Antibody variants against a DUF3168 domain-containing protein

The antibody Fv covered a mostly helical surface of its target, a DUF3168 domain-containing protein, where an alanine-rich patch lay beside several charged side chains. All structures and effects on binding came from computation, and none was measured.

Target sequence: MTNAVNAVLAALQQAVKADTALTAALGPQGLSDRTVRPQRFPALVVGTVEARDFSTGEAEGAEILLTLEAWSAVSRREAEGLVAEVRRLADSLPEGLDGFRLVNFRHRRTTSRREVKTGLFVAEAGFRAVVE

Starting design: VH: QVQLVQSGAEVKKPGSSVKVSCKASGYNFSTSLLEWVRQAPGQGLEWMGIIVPTIGYIDYNQRFKGRVTITADESTSTAYMELSSLRSEDTAVYYCARKSRSPRGGLDLWGQGTLVTVSS VL: DIVMTQTPLSLSVTPGQPASISCRSSQSLTDDDGNTLLHWYLQKPGQSPQLLIYEASKRFSGVPDRFSGSGSGTDFTLKISRVEAEDVGVYYCMQTIQITSTFGQGTKLEIK

Here is the predicted structure of the unmutated complex.
């Protein structure tokens, strides 16, 4: 279960690092898995991650619900734009992951807001991954 | 046809500003990156800056020290480059160019260029 | 900024003969995934630049196979196996490993 989550996150991190538009905006760190708010903007960070057994009678599998957070000090549009680029990458993730097969990876929803206390903009994109 | 069409040549006085437009057609403006490059007469190419329209990210060559402003209007598929406090050495042809993702950052489409002449 | 140095700055070639242009960078142009982010352009007289070679060795669509690129790390070469009259112009190398892209000074190719 934990290895499946790490495999999906590693695939996302690699896809972000390979994308010219995302690396232009995010810099070399790309997708971050930090527990504290980002110090440099714009930023893309891993939000919540939930994994559960999704095995069938013939195949072991996992369902992973994850959120990616795009942060901007400039605008809602920049945050939403980062999410749009990540959604584009999600459609082209490799089927073969480290020790797993990515069966499905779909965007669920995106919400965005301006944080009143900080003035920062955040867009949260939810995804569902199925691996086996 | 896939093209970048720039605004026409301009003659400017020192100390003024110029704003060059670059209209994309025949492809999705918002899914590409756009750069500005200039070329002084008889000289080589000099990178000025980049805009990533979908993200709204902009970055500049620091040698212009805040004199350049790059913007984009996705509704008209048009990017703009404004250079202020013009000097005679800013006389150049200014190009916009699409930065491709799939030859990993090569400039695969160029505008026709805009000659800006700065003279008193 | 990454400095790109081209040699020679000028080249006169008899038609049908080979030509070779060198480009050297002040830092490696190889990314973490092993890609080489070095590109070659030709600017024909009175025209905008056009992409010839991307990622050091890959020919862009429509570019004749007499053009080839090679090299890795910091040293790169553009070769024309048999120069033709339409190859006249200025050749530029460009790095894109950094967002702040930089060009070589250019190599002017002329026909004898």
């Amino acid at each position: 279960m934990t290895n499946a989550v790490n495999a999906v996150l590693a695939a996302l991190q690699q896809a972000v690092k390979a994308d010219t538009a995302l690396t232009a905006a995010l810099g070399p760190q790309g997708l971050s898995d930090r527990t504290v708010r980002p110090q440099r903007f714009p930023a893309l960070v891993v939000g919540t991650v939930e994994a559960r057994d999704f095995s069938t009678g013939e195949a072991e599998g996992a369902e992973i619900l994850l959120t990616l957070e795009a942060w901007s000090a400039v605008s809602r549009r920049e945050a939403e734009g980062l999410v749009a680029e990540v959604r584009r990458l999600a459609d082209s993730l490799p089927e073969g992951l480290d020790g797993f097969r990515l069966v499905n990876f779909r965007h669920r929803r995106t919400t965005s807001r301006r944080e009143v206390k900080t003035g920062l903009f955040v867009a949260e994109a939810g995804f569902r991954a199925v691996v086996e | 046809q896939v093209q970048l069409v720039q605004s026409g040549a301009e003659v400017k006085k020192p100390g003024s500003s110029v704003k060059v437009s670059c209209k994309a057609s025949g492809y999705n403006f918002s899914t590409s990156l756009l750069e500005w490059v200039r070329q002084a007469p008889g000289q080589g190419l000099e990178w000025m800056g980049i805009i990533v329209p979908t993200i709204g990210y902009i970055d500049y060559n620091q040698r212009f020290k805040g004199r350049v402003t790059i913007t984009a209007d996705e509704s008209t598929s048009t990017a703009y480059m404004e250079l202020s406090s013009l000097r005679s050495e800013d006389t150049a042809v200014y190009y916009c160019a699409r930065k491709s993702r799939s030859p990993r950052g090569g400039l695969d489409l160029w505008g026709q260029g805009t000659l800006v002449t700065v003279s008193s | 900024d990454i400095v790109m140095t081209q040699t020679p700055l000028s080249l006169s070639v008899t038609p049908g003969q080979p030509a070779s242009i060198s480009c050297r960078s002040s830092q490696s142009l190889t990314d973490d995934d092993g890609n080489t982010l070095l590109h070659w352009y030709l600017q024909k007289p009175g025209q905008s630049p056009q992409l010839l070679i991307y990622e050091a060795s890959k020919r862009f669509s429509g570019v004749p196979d007499r053009f080839s690129g090679s090299g890795s790390g910091t040293d790169f070469t553009l070769k024309i196996s048999r120069v033709e009259a339409e190859d006249v112009g200025v050749y530029y190398c460009m790095q894109t490993i950094q967002i702040t892209s930089t060009f070589g000074q250019g190599t002017k190719l002329e026909i004898k």

Numbering runs sequentially along each chain, and residues marked heavy or light belong to the antibody. At the start, heavy Leu33, Val52, Ile55, Tyr57 and Lys99, with light Ile99, covered the patch formed by target Thr20, Ala21, Ala24 and Ala25. Polar contacts reached target Asp19, Arg77 and Glu85. Each candidate was made from the best design so far, the incumbent, and compared with it.

1. Heavy Tyr57→Met, in CDR-H2, scored below the starting design. The tyrosine had rested against target Ala24 and Ala25 and hydrogen-bonded to the Ala24 backbone. Methionine has neither the ring nor the hydroxyl, which may explain the loss, though the candidate could not be placed with confidence.

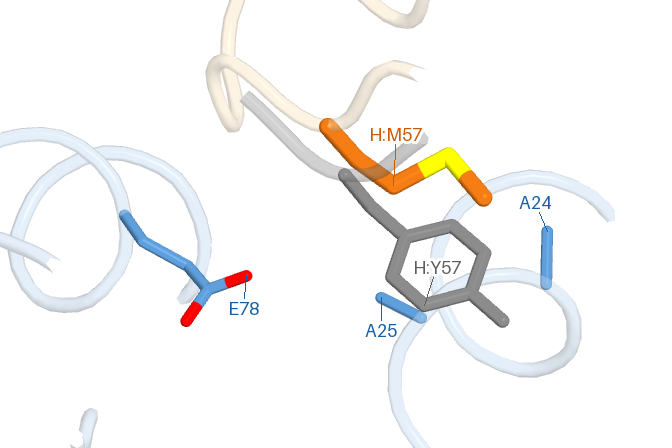
Heavy Tyr57→Met, with the old side chain in gray, the new one in orange, and target Ala24, Ala25 and Glu78 in blue. Dashes in these pictures mark polar contacts in a single prediction; the description keeps to bonds found in a majority of the models.

2. With heavy Arg101→Thr, in CDR-H3, the antibody was predicted to bind worse. Arginine had formed salt bridges with target Asp19 and Glu85, despite the like charge of target Arg88 nearby. The new pose was uncertain, but a short, neutral threonine presumably gave up more attraction than it relieved repulsion.

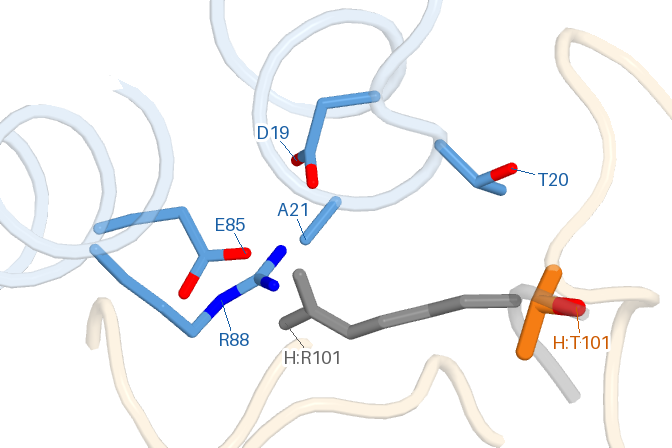
Heavy Arg101→Thr beside target Asp19, Glu85 and Arg88.

3. Light Asp32→Arg, in CDR-L1, underperformed in silico. The aspartate had only grazed target Lys17, and no reliable pose emerged for the arginine. Reversing the charge near a lysine may have turned a weak attraction into repulsion.

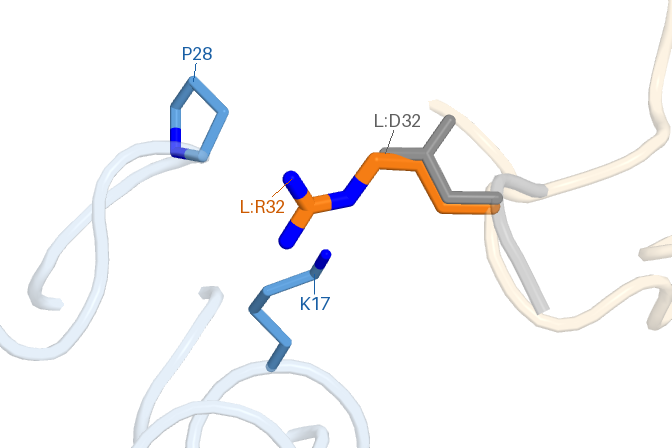
Light Asp32→Arg, laid onto the earlier design's pose, with target Lys17 and Pro28.

4. Heavy Leu33→Ile, Thr54→Ser and Tyr57→Arg together had a negative predicted effect. The leucine had lain against target Thr20 and Ala21, the threonine had hydrogen-bonded to target Glu85, and the tyrosine had covered target Ala24 and Ala25. Their successors' contacts were unclear, and this candidate alone could not assign the blame.

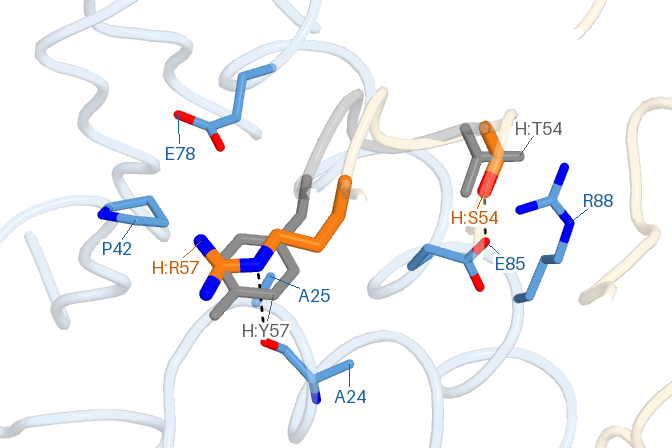
Heavy Tyr57→Arg and Thr54→Ser with target Ala24, Ala25, Pro42 and Glu85.

5. Heavy Tyr57→Ile made the antibody less likely to bind, by the model. The pose was unresolved, but isoleucine could offer neither the hydrogen bond to target Ala24 nor a flat face for the alanines. Hydrophobicity alone seemed insufficient here.

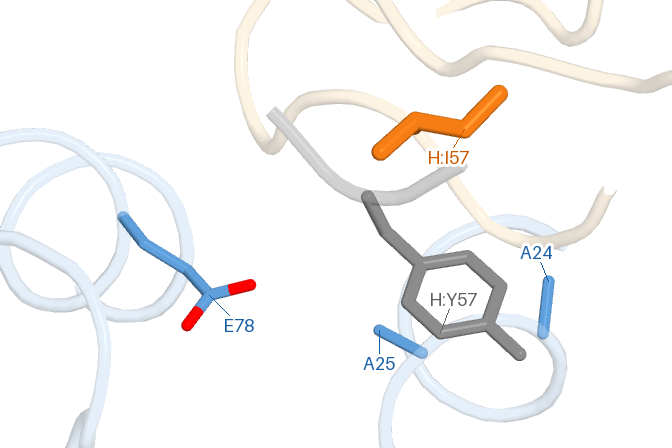
Heavy Tyr57→Ile near target Ala24, Ala25 and Glu78.

6. The candidate with heavy Ile55→Leu scored below the incumbent. Isoleucine had nestled among target Ala21, Ala25, Leu82 and Glu85, whereas leucine could not be positioned reliably. Since these side chains share a size and differ in branching, shape probably mattered.

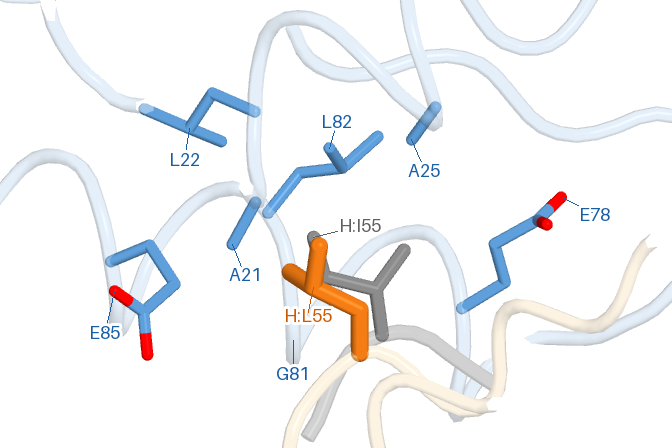
Heavy Ile55→Leu among target Ala21, Ala25, Leu82 and Glu85.

7. Heavy Pro53→Val, in CDR-H2, was predicted to bind far better and was carried forward. The proline's backbone had hydrogen-bonded to target Arg77, whereas valine hardly reached that residue, and heavy Ile55 lost its contact with target Ala25. These contacts did not explain the gain. Removing proline's constraint on the backbone may have let the loop settle more comfortably.

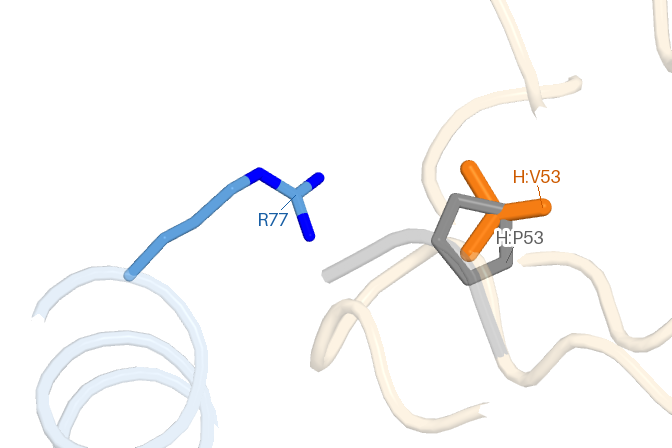
Heavy Pro53→Val next to target Arg77.

8. Light Ile99→Arg, in CDR-L3, outperformed the new incumbent in silico and was kept. Isoleucine had by then only brushed target Ala24. Arginine hydrogen-bonded to the backbone of target Ala25 and Leu26 and lay against Leu26, while heavy Arg101 gained contact with target Thr20. Reaching those backbone carbonyls with a long donor apparently outweighed the like charge of target Arg40 nearby.

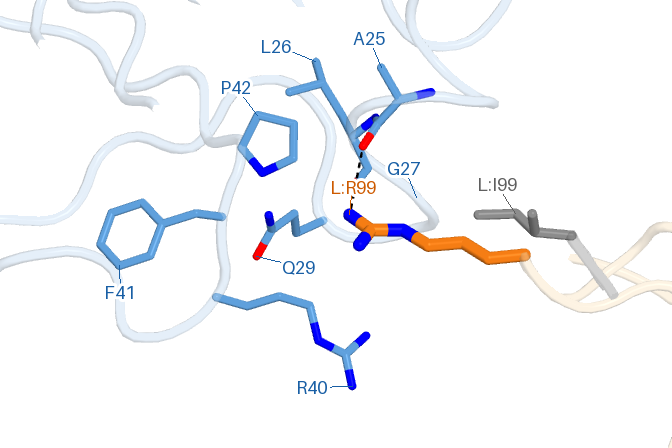
Light Ile99→Arg with target Ala25, Leu26, Gly27 and Arg40.

9. On its own, heavy Leu33→Ile, in CDR-H1, scored about level with the incumbent and was not retained. Either side chain covered target Thr20 and Ala21, suggesting tolerance of the different branching. A new hydrogen bond from heavy Arg104 to the backbone of target Lys17 brought no evident advantage.

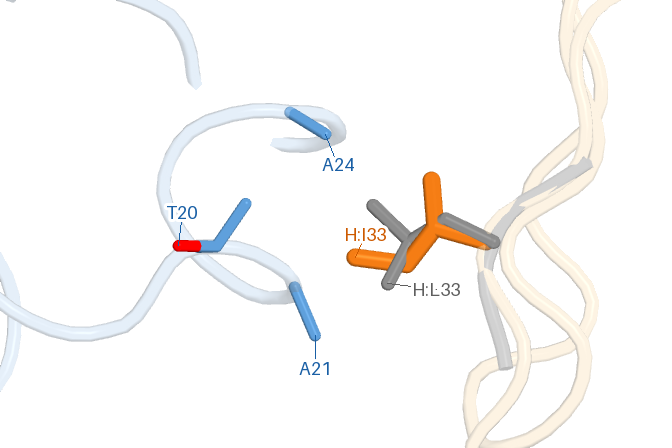
Heavy Leu33→Ile beside target Thr20, Ala21 and Ala24.

10. The predicted effect of heavy Tyr57→Arg alone was strongly negative. In the incumbent, the ring spanned target Ala24, Ala25 and Pro42, while arginine kept only Ala25. Other contacts shifted too: heavy Val53, Thr54 and Ile55 gained contacts with target Arg77, Glu85 and Ala25, respectively, but heavy Ile55 lost target Leu22 and heavy Arg101 lost target Thr20. A flexible, charged chain seemed a poor cover for this nonpolar patch.

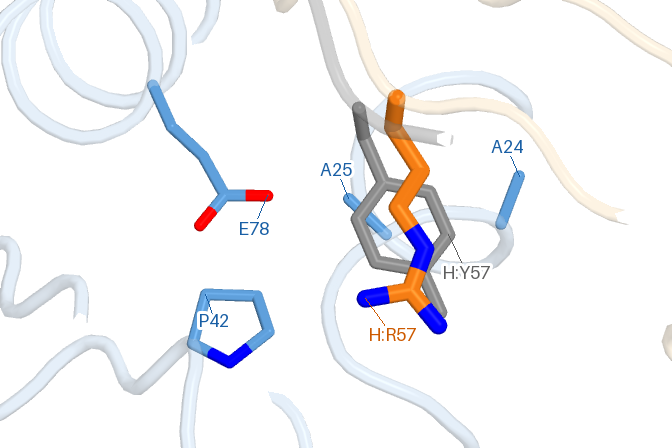
Heavy Tyr57→Arg near target Ala24, Ala25 and Pro42.

11. Combining heavy Leu33→Tyr, heavy Tyr57→Lys and light Asp33→Ile left the antibody far less likely to bind, by the model. The replacements added bulk beside target Thr20 and Ala21, took the ring off the alanine patch, and removed the acid that had paired with target Lys17. No dependable pose resulted, and any of them could have contributed.

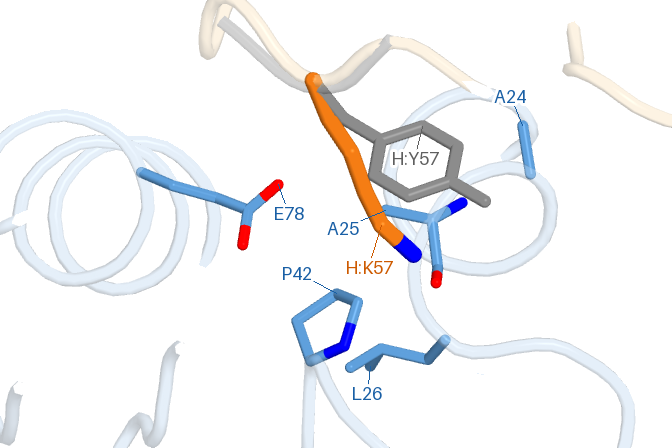
Heavy Tyr57→Lys, laid onto the earlier design's pose, with target Ala24, Ala25 and Pro42.

12. Heavy Ile55→Tyr scored far below the incumbent. There, isoleucine fitted among target Ala21, Leu22, Gly81, Leu82 and Glu85. Tyrosine was probably too large for this recess between helices, although its placement was too uncertain to show a clash.

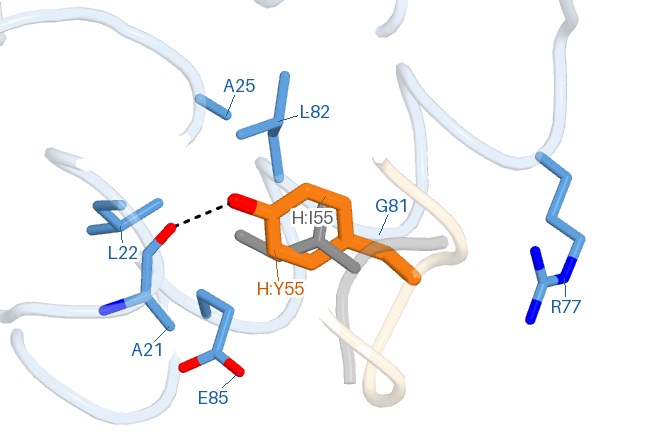
Heavy Ile55→Tyr among target Ala21, Leu22, Gly81, Leu82 and Glu85.

13. A candidate carrying heavy Tyr57→Val was predicted to bind far worse. Its interface could not be modelled confidently, but valine was likely too small to span target Ala24, Ala25 and Pro42 as the ring had.

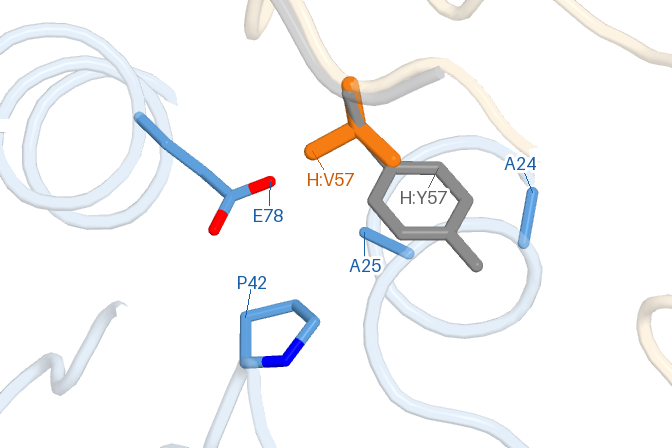
Heavy Tyr57→Val beside target Ala24, Ala25 and Pro42.

14. Heavy Thr54→Lys, Tyr57→Val and Ser100→Gln together underperformed by a wide margin in silico. The threonine had hydrogen-bonded to target Glu85, the tyrosine had covered the alanine patch, and the serine had just skimmed target Thr20. The new arrangement was uncertain. Because the valine had been very costly alone, little could be inferred about the other replacements.

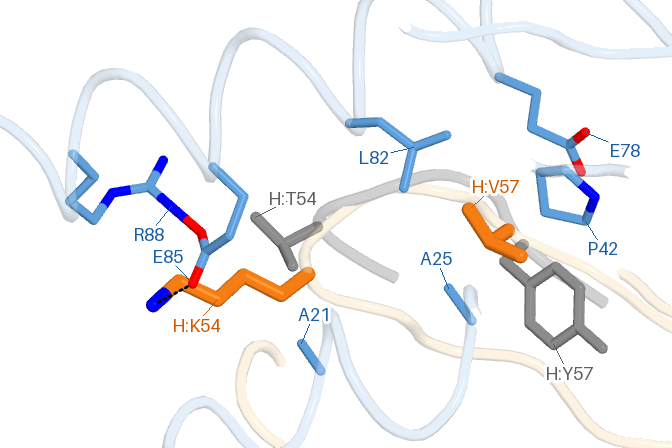
Heavy Tyr57→Val and Thr54→Lys with target Ala25, Pro42, Glu78 and Glu85.

15. Heavy Ile55→Val had a large negative predicted effect. Valine still met target Gly81 and Leu82 but lost Ala21, Leu22 and Glu85. Though only a carbon smaller, it apparently could no longer bridge the helices.

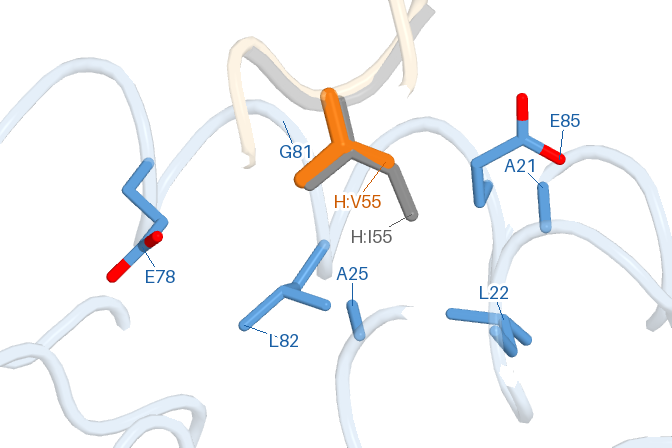
Heavy Ile55→Val with target Ala21, Leu22, Gly81, Leu82 and Glu85.

16. With light Arg99→Met, the antibody was less likely to bind, by the model. Methionine made only glancing contact with target Ala24, Gly27 and Arg40, giving up the backbone hydrogen bonds to target Ala25 and Leu26 and the packing against Leu26. Length without a donor seemed inadequate, even with the like charge removed.

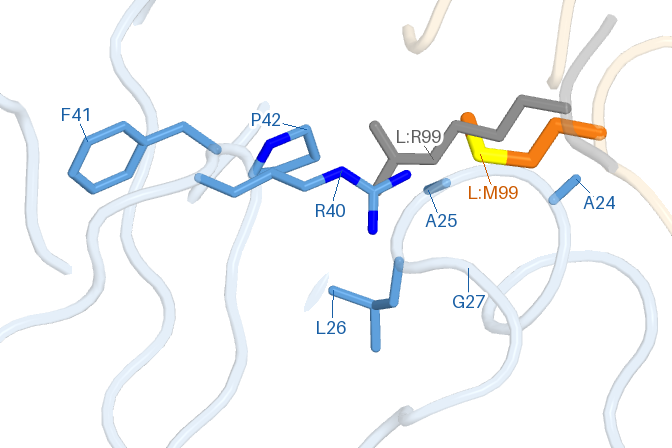
Light Arg99→Met near target Ala24, Ala25, Leu26, Gly27 and Arg40.

17. Heavy Leu33→Ile, heavy Thr54→Ser and light Arg99→Lys together scored above the incumbent, and all were kept. Isoleucine preserved the packing against target Thr20 and Ala21, and serine the hydrogen bond to target Glu85. Lysine hydrogen-bonded to the backbone of target Ala25 and lay along Leu26 and Gly27, without arginine's close approach to target Arg40. Elsewhere, the backbone of heavy Val53 hydrogen-bonded to target Arg77, and light Asp32 formed a salt bridge with target Lys17. Less repulsion and these added contacts may have helped, but no single replacement could be credited, and the isoleucine alone had been neutral.

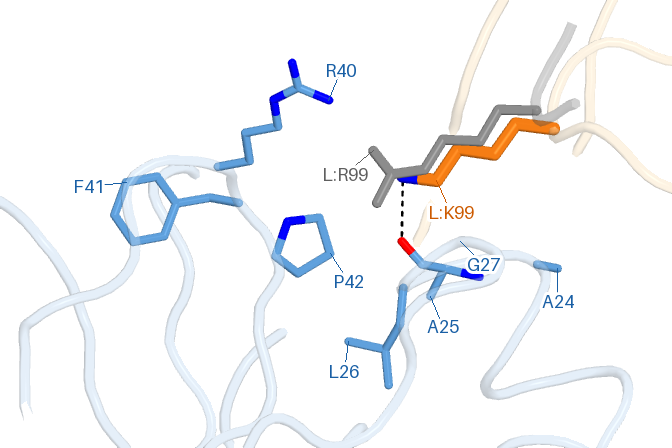
Light Arg99→Lys beside target Ala25, Leu26, Gly27 and Arg40.

That candidate was the best overall and was predicted to bind far better than the start, with a confidently modelled interface. It carried heavy Leu33→Ile, Pro53→Val and Thr54→Ser, together with light Ile99→Lys.

Final design: VH: QVQLVQSGAEVKKPGSSVKVSCKASGYNFSTSILEWVRQAPGQGLEWMGIIVVSIGYIDYNQRFKGRVTITADESTSTAYMELSSLRSEDTAVYYCARKSRSPRGGLDLWGQGTLVTVSS VL: DIVMTQTPLSLSVTPGQPASISCRSSQSLTDDDGNTLLHWYLQKPGQSPQLLIYEASKRFSGVPDRFSGSGSGTDFTLKISRVEAEDVGVYYCMQTIQKTSTFGQGTKLEIK

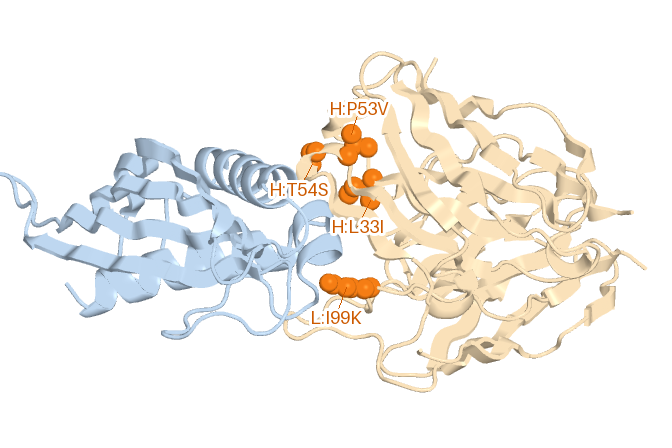
The whole final complex, with the target in pale blue, the antibody in pale orange, and side chains that differ from the start as orange spheres.

Against this target, the predictions favored a closely fitted nonpolar centre supplied by CDR-H2. Heavy position 55 did best with isoleucine between the helices, and heavy 57 with tyrosine across target Ala24, Ala25 and Pro42. Valine was strongly preferred to proline at heavy 53, while heavy 33 accepted leucine or isoleucine over target Thr20 and Ala21.

Around that centre, they favored complementary polar groups: arginine at heavy 101 for target Asp19 and Glu85, and a long hydrogen-bond donor, lysine or arginine, at light 99 for the backbone near target Ala25. The best design also kept a small hydroxyl side chain at heavy 54 for target Glu85, and acids at heavy 74 and light 32 for target Arg77 and Lys17, respectively. The changes to avoid, by the model, were altering the size or branching at heavy 55, trading the ring at heavy 57 for an aliphatic or basic chain, removing the charge at heavy 101, leaving light 99 nonpolar, and placing a positive charge at light 32.